The binder covers a patch of strands and loops on GroES, the co-chaperonin of Clostridiales Family XVII Incertae Sedis, and reaches along its C-terminal tail. It is a nanobody, numbered here sequentially along the chain. Every structure and binding effect described is a computational prediction, not a measurement.

Target sequence: MELRPLSDHVIIKPIVEEKTVAGIVLPDTAHDQLGRGEVVAVGSGRLLENGTRAQLEVHVGEVVLYAADAGMKVRLENQDYLLLRESDIMAVMAPAKVPA

Starting binder: QVQLAESGGGLVQPGGSLRLSCSASGGISSIALMGWYRQAPGKQRELVASIAMLLTSETNYADSVKGRFTISRDNVEKRVYLEMNNLKPEDTAVYYCNARVLGKDYWGQGTQVTVSS

Structure prediction before any mutation:
Amino acid sequence: MELRPLSDHVIIKPIVEEKTVAGIVLPDTAHDQLGRGEVVAVGSGRLLENGTRAQLEVHVGEVVLYAADAGMKVRLENQDYLLLRESDIMAVMAPAKVPA
Amino acid sequence: QVQLAESGGGLVQPGGSLRLSCSASGGISSIALMGWYRQAPGKQRELVASIAMLLTSETNYADSVKGRFTISRDNVEKRVYLEMNNLKPEDTAVYYCNARVLGKDYWGQGTQVTVSS
């Protein structure tokens, strides 16, 4: 099944991991402030008043940080996804370095 | 753990064509993005083409290969292909298959492509 987000929507696959930072397991309240996810689909951009589209700043394959309570859950083919607006995404984590 | 195996490299004259294939095994259902990178001697490894593997099949290409190379996928066979047409000497490099899973990159061993008269 294919699902194409519209406008400035972004679909991520949430990264579910042990709640640790620097090897220490954190309480659930600290974890609930930010989520991490991998971008799996991006929209074509918000339509502007001049008729052009604002290009999104995120790309498929990037890992992002988002407000943990943002967006809508989508379950497709036994996989959990989150539908966000670009504005719900706070940062893009740098990708791993390409081997020399 | 994703494991990648490339094939299809070789020697070809300028203007010729090659088709690279990459077979993925392991957790392919969790791969968000696959693609091809290339590395010429003394240069950094660079993206050639990528294709989304989940929800959509959106593609991206390096400017230097647009219109000449086509990336595609076969989800049934767990394969990704790079169709390379109108090859130029500048395309000579080792081509690496790449898969991205939750921010981690996995790489194949590489296949040599040489474009020479």

Each trial mutates the parent, the best design so far. Mutated residues are the binder's, and the residues they touch are the target's.

## Trial 1: L55F and V101K

Leu55 in CDR2 lies against target Ile11, Val40, Ala41 and Tyr81, with a backbone hydrogen bond to Leu3. Val101 in CDR3 grazes Glu38. Does the variant retain less affinity than the parent?

No, it is predicted to hold more, and becomes the parent. Phe55 keeps those contacts and also packs against Leu3, Val74 and Leu76, while binder Ser30 gains a hydrogen bond to target Tyr81. The ring probably fills this hydrophobic patch better, though Lys101, still only near Glu38, may contribute.

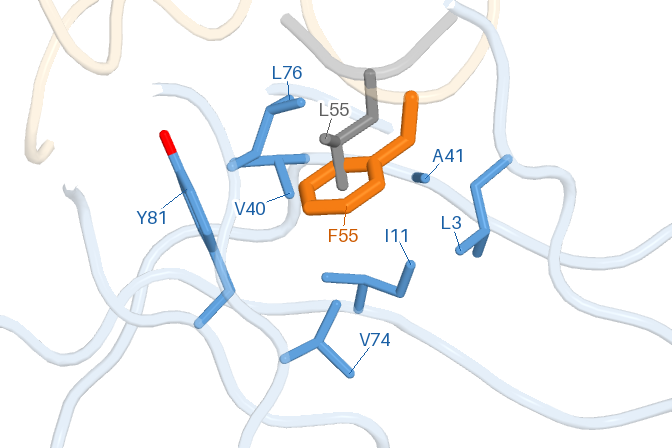
L55F among Leu3, Ile11, Val74, Leu76 and Tyr81, with the old side chain gray, the new orange and target residues blue. Throughout, dashed lines are the polar contacts of just the one model drawn; the text counts only contacts that most of the models share.

## Trial 2: S29T and S30A

In CDR1, Ser29 rests on Gln79 and Ser30 hydrogen-bonds to Tyr81. Do these mutations damage binding?

They don't; predicted binding is about the same, and the parent stays. Both new residues only brush the target, so the serine's hydrogen bond seems dispensable.

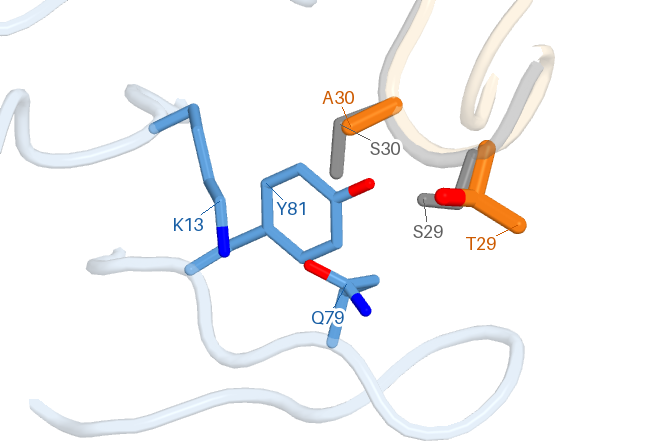
S29T and S30A near Lys13, Gln79 and Tyr81.

## Trial 3: S30D and L102Y

Ser30 bonds to Tyr81, while Leu102 in CDR3 touches Lys13 and Ile15 and makes a backbone hydrogen bond with Glu38. Can you tell whether the interface is harmed?

Yes, predicted binding suffers badly, and both mutations are dropped. Asp30 loses the bond, and Tyr102 loses Ile15. Having tolerated Ala30, the design more likely objects to the new charge or the bulky ring.

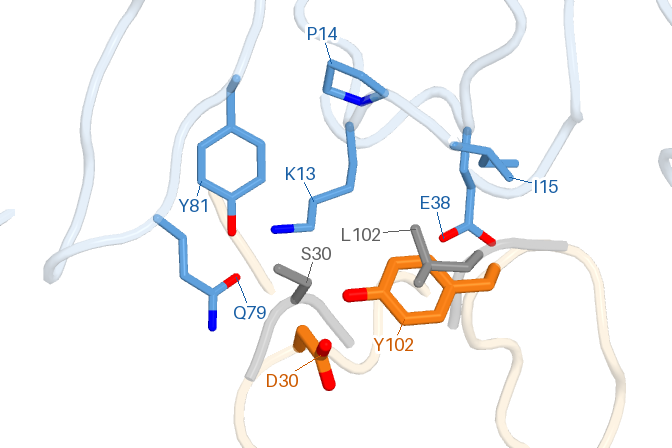
S30D and L102Y with Lys13, Ile15, Glu38 and Tyr81.

## Trial 4: G103Y and D105Y

In CDR3, Gly103 bonds to Glu38 through its backbone, and Asp105 skims Ala96. Does this variant retain less affinity?

Yes, far less in the prediction, so the parent stays. The tyrosines reach Ile15, Val63, Val98 and Pro99, but binder Ala32, Arg45 and Trp107 lose contact with Glu38, Val98 and Pro99 respectively. The rings may displace better packing than they add.

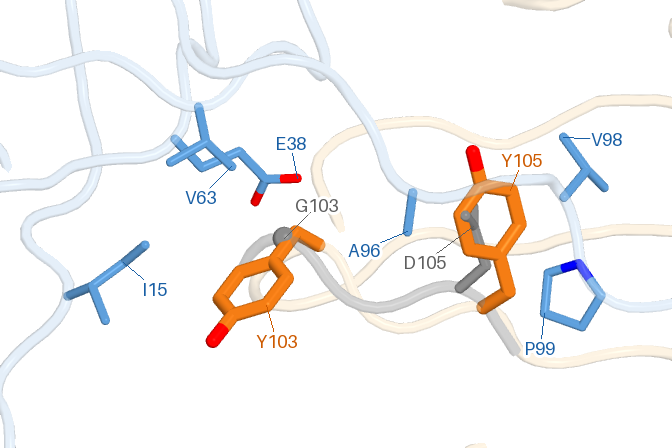
G103Y and D105Y with Ile15, Val63, Val98 and Pro99.

## Trial 5: F55I and R100H

Phe55 fills the hydrophobic patch, and Arg100 in CDR3 hydrogen-bonds to the backbone of Gly61. Is binding damaged?

It is, severely, by prediction, and the pair is discarded. No reliable complex emerges. Isoleucine may fit the patch poorly, or histidine may be too short to reach Gly61.

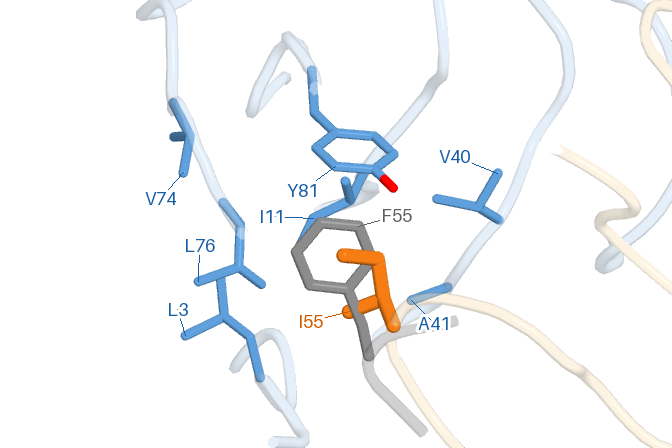
F55I at the patch around Ile11, Val40 and Tyr81.

## Trial 6: A32L and R100K

Ala32 in CDR1 sits against Glu38 and Val40, and Arg100 holds Gly61. Would you expect the interface to suffer?

Yes, modelled binding falls sharply, and neither mutation is kept. The binder's placement becomes uncertain. Leucine may crowd a space suited to alanine, and lysine keeps arginine's charge without its branched hydrogen-bonding tip.

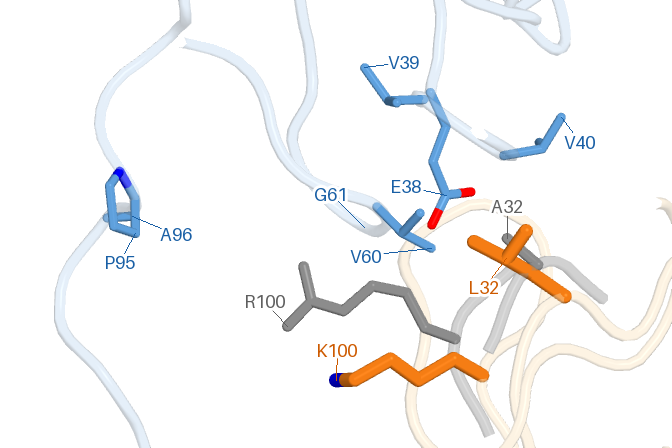
A32L and R100K near Glu38, Val40 and Gly61.

## Trial 7: E58G and L102I

Glu58 in CDR2 lightly touches Val42 and Val60, while Leu102 meets Lys13, Ile15 and Glu38. Is affinity lower than the parent's?

Yes, it is predicted to be far lower, and the parent stands. Without a dependable structure, the cause is open: glycine could loosen CDR2, or isoleucine's branching near the backbone could disturb the bond to Glu38.

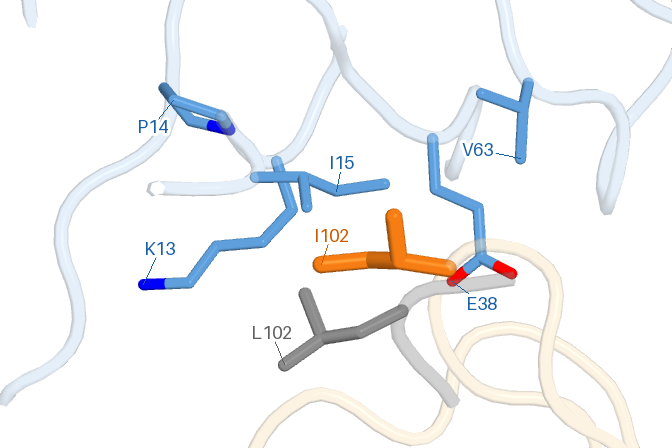
L102I, laid onto the parent's pose, near Lys13, Ile15 and Glu38.

## Trial 8: L33Y and K101I

Leu33 in CDR1 packs against Val60, and Lys101 grazes Glu38. Do the mutations damage binding?

They do; predicted binding suffers, and both are dropped. Tyr33 adds Gly61 and Ile101 stays peripheral, but binder Ser30, Ala32 and Arg45 lose contacts. The ring may shift the binder, or the positive charge near Glu38 may be missed.

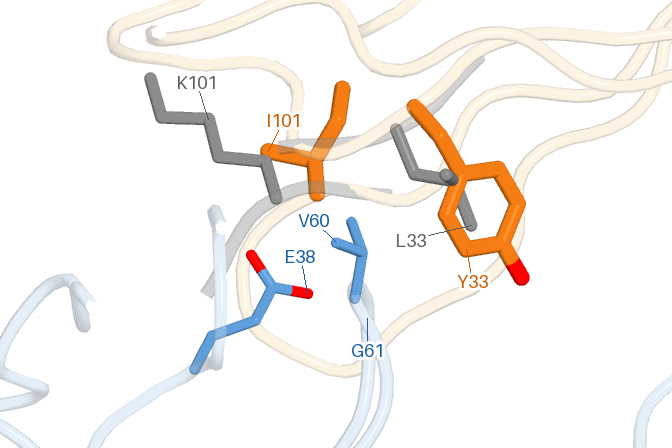
L33Y and K101I with Glu38, Val60 and Gly61.

## Trial 9: S30L and K101Q

Ser30 bonds to Tyr81, and Lys101 lies at the edge of Glu38. Can you tell whether this pair hurts the interface?

It likely doesn't; predicted binding holds, and the parent is kept. Leu30 trades the hydrogen bond for packing on Lys13 and Gln79, and Gln101 still skims Glu38. Neither that bond nor the positive charge appears essential.

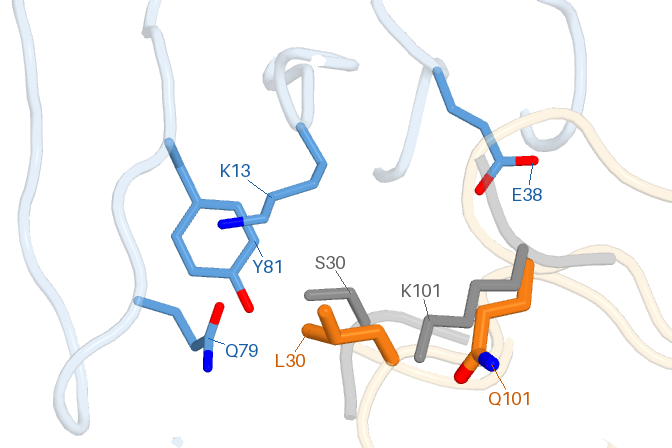
S30L and K101Q with Lys13, Glu38, Gln79 and Tyr81.

## Trial 10: K101R and G103L

Lys101 brushes Glu38, to which the Gly103 backbone bonds. Does the variant retain less affinity?

Yes, much less by computation, with no credible bound structure, so it is set aside. Since arginine preserves the charge, suspicion falls on leucine: the loop may need glycine's small size or backbone freedom.

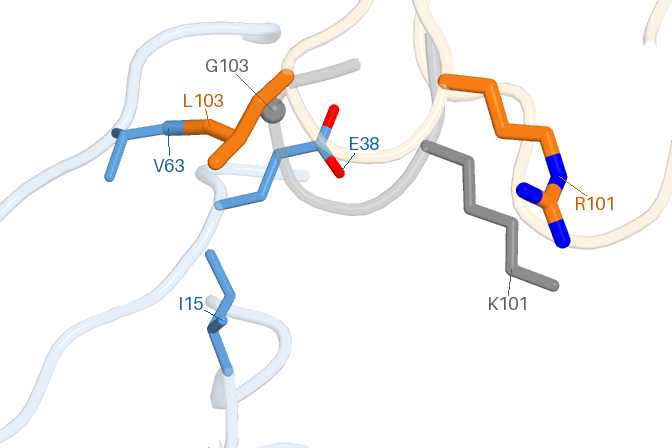
K101R and G103L near Ile15, Glu38 and Val63.

## Trial 11: F55N and L102P

Phe55 occupies the hydrophobic patch, and Leu102 has its backbone bond to Glu38. Is binding damaged?

It is; predicted binding drops steeply, and the parent remains. The model cannot place the binder reliably. Polar asparagine suits a greasy patch poorly, and proline has no backbone hydrogen to donate, so either could be responsible.

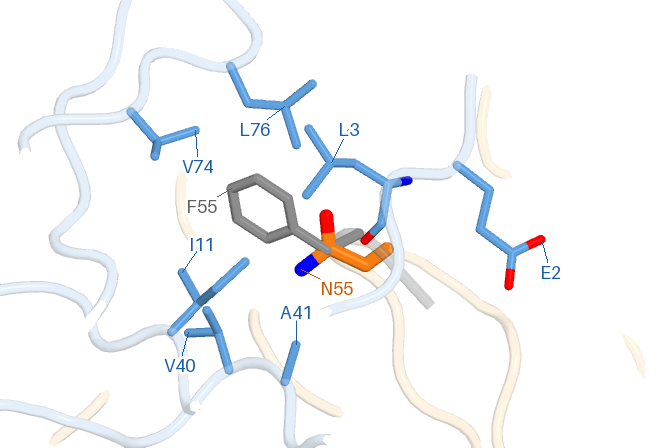
F55N, laid onto the parent's pose, among Leu3, Ile11, Val40 and Leu76.

## Trial 12: K101R and D105M

Lys101 only just reaches Glu38, as Asp105 does Ala96. Would you expect harm to the interface?

No, binding is predicted to benefit, and this becomes the parent. Met105 packs against Ala96, Arg101 stays at the fringe of Glu38, and binder Ser30 gains target Lys13. A flexible nonpolar side chain plausibly suits the tail better than aspartate, though the two mutations' effects cannot be separated.

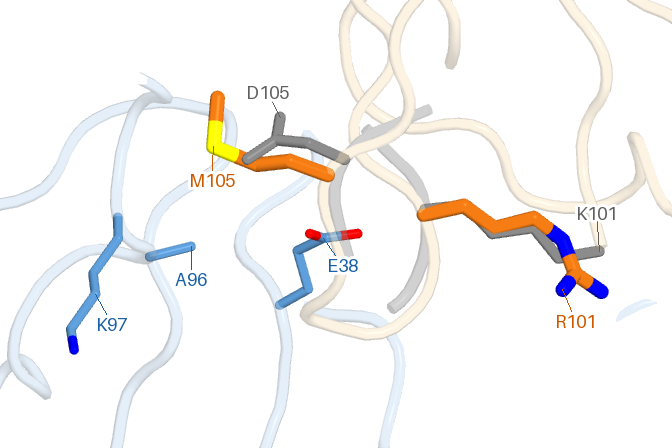
K101R and D105M with Glu38, Ala96 and Lys97.

## Trial 13: L33I and R101E

Leu33 rests on Val60, and Arg101 lies near Glu38. Does this variant retain less affinity than its parent?

Yes, far less in the model, and it is discarded. Both contacts persist, but binder Ser30 loses Lys13 and Tyr81, and binder Ala32 loses Val40. Glu101 may repel Glu38, or isoleucine may reshape CDR1.

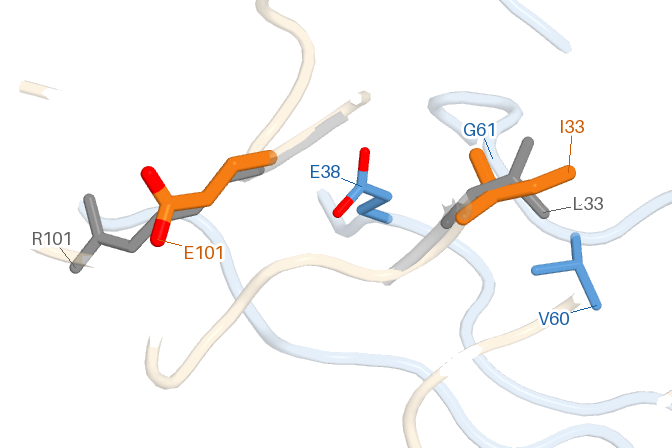
L33I and R101E with Glu38, Val60 and Gly61.

## Trial 14: L33I and L54E

Leu33 touches Val60, while Leu54 in CDR2 lies against Val40, Leu76 and Tyr81. Do these mutations damage binding?

They do; predicted binding suffers greatly, and the parent stays. Glu54 hydrogen-bonds to Tyr81 but leaves Leu76, and charge in this nonpolar setting is probably costly. The same CDR1 contacts vanish as in trial 13, which also casts suspicion on Ile33.

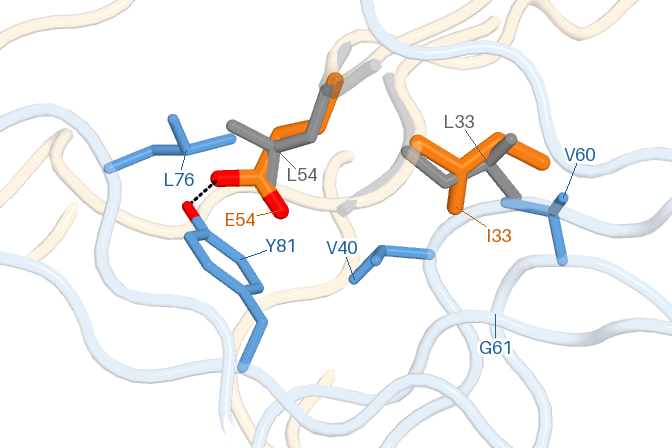
L33I and L54E with Val40, Val60, Leu76 and Tyr81.

## Trial 15: L33Y and R101K

Leu33 packs on Val60, and Arg101 skims Glu38. Can you tell whether the interface is harmed?

Yes, computed binding is far weaker, and the pair is dropped. Tyr33 again adds Gly61, while binder Leu54 loses Leu76 and binder Gln39 loses its bond to the target's Ala100 backbone. Lys101 served an earlier parent, making tyrosine the likelier cause.

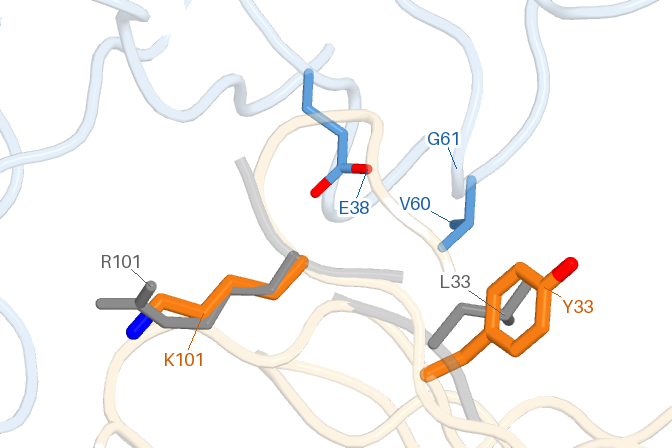
L33Y and R101K near Glu38, Val60 and Gly61.

## Trial 16: L54F and M105F

Leu54 contacts Val40, Leu76 and Tyr81, and Met105 contacts Ala96. Does the variant retain less affinity?

Yes, predicted affinity is much lower, so the parent stands. Phe105 adds Pro95, but Phe54 keeps only Val40, and CDR1 loses contacts too. A second ring beside binder Phe55 may not fit.

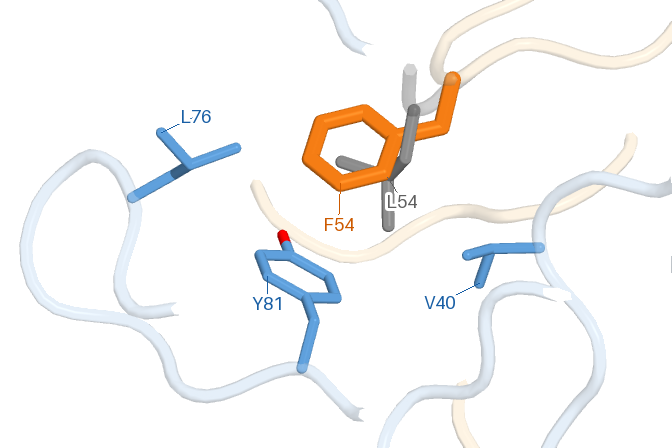
L54F with Val40, Leu76 and Tyr81.

## Trial 17: S30A and F55L

Ser30 touches Lys13 and bonds to Tyr81, while Phe55 spans the patch from Leu3 to Leu76. Is binding damaged?

It is; modelled binding weakens, and neither mutation is kept. Ala30 loses the hydrogen bond, and Leu55 falls short of Val74 and Leu76. Because Ala30 was tolerated in trial 2, the missing ring probably explains the loss.

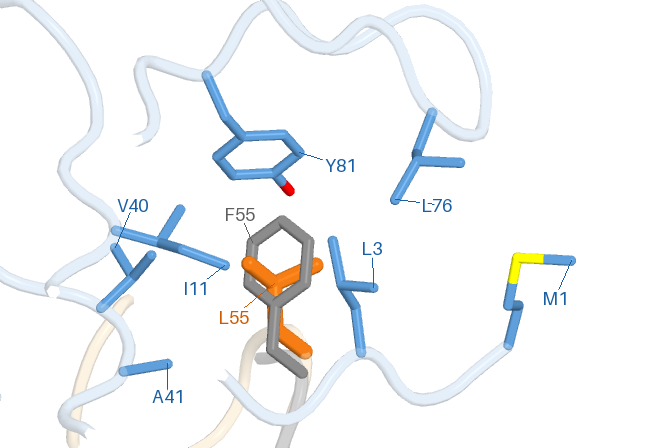
F55L among Leu3, Ile11, Val40, Leu76 and Tyr81.

## Trial 18: L33Y and M105L

Leu33 sits on Val60, and Met105 on Ala96. Would you expect the interface to suffer?

Yes, predicted binding suffers heavily, and the parent stays. No trustworthy complex is found. Tyr33 has accompanied a loss each time, though Leu105 may contribute.

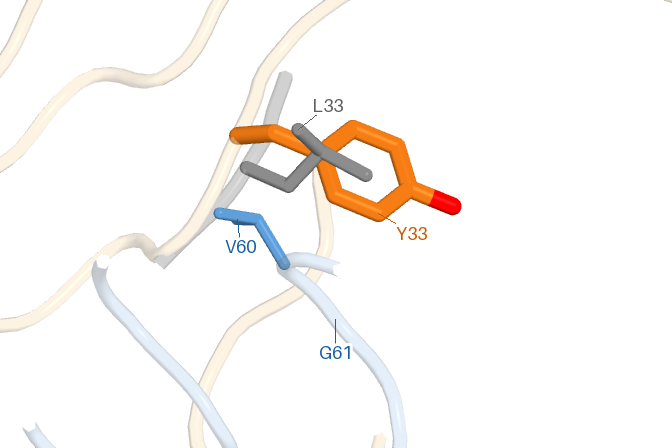
L33Y beside Val60 and Gly61.

## What the target wants

The best design comes from trial 12. It carries L55F, V101R and D105M, and is predicted to bind far better than the start, with a confidently modelled interface.

Final binder: QVQLAESGGGLVQPGGSLRLSCSASGGISSIALMGWYRQAPGKQRELVASIAMLFTSETNYADSVKGRFTISRDNVEKRVYLEMNNLKPEDTAVYYCNARRLGKMYWGQGTQVTVSS

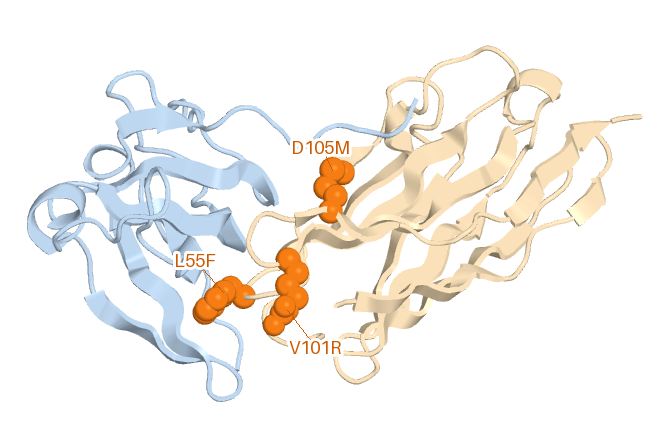
The final complex, target pale blue and binder pale orange, with side chains that differ from the start as orange spheres.

With mutations tested only in pairs, each preference is an inference. The predictions favor phenylalanine at binder position 55, flanked by Leu54, to cover the target's hydrophobic patch around Ile11, Val40, Leu76 and Tyr81. They favor keeping binder Ala32 small against Glu38 and Val40, Leu33 on Val60, Arg100 bonded to Gly61, and Leu102 and Gly103 with their backbone bonds to Glu38. Along the target's tail, they favor binder Met105 on Ala96, beside the framework's Tyr37, Arg45 and Trp107, which hold Val98 and Pro99.

Binder positions 29, 30 and 101 are more forgiving, with arginine, lysine or glutamine workable at 101. The predictions argue against acidic residues at 30, 54 and 101, rings at 33, 54, 102 and 105, and bulky replacements for Gly103, even where these add contacts of their own.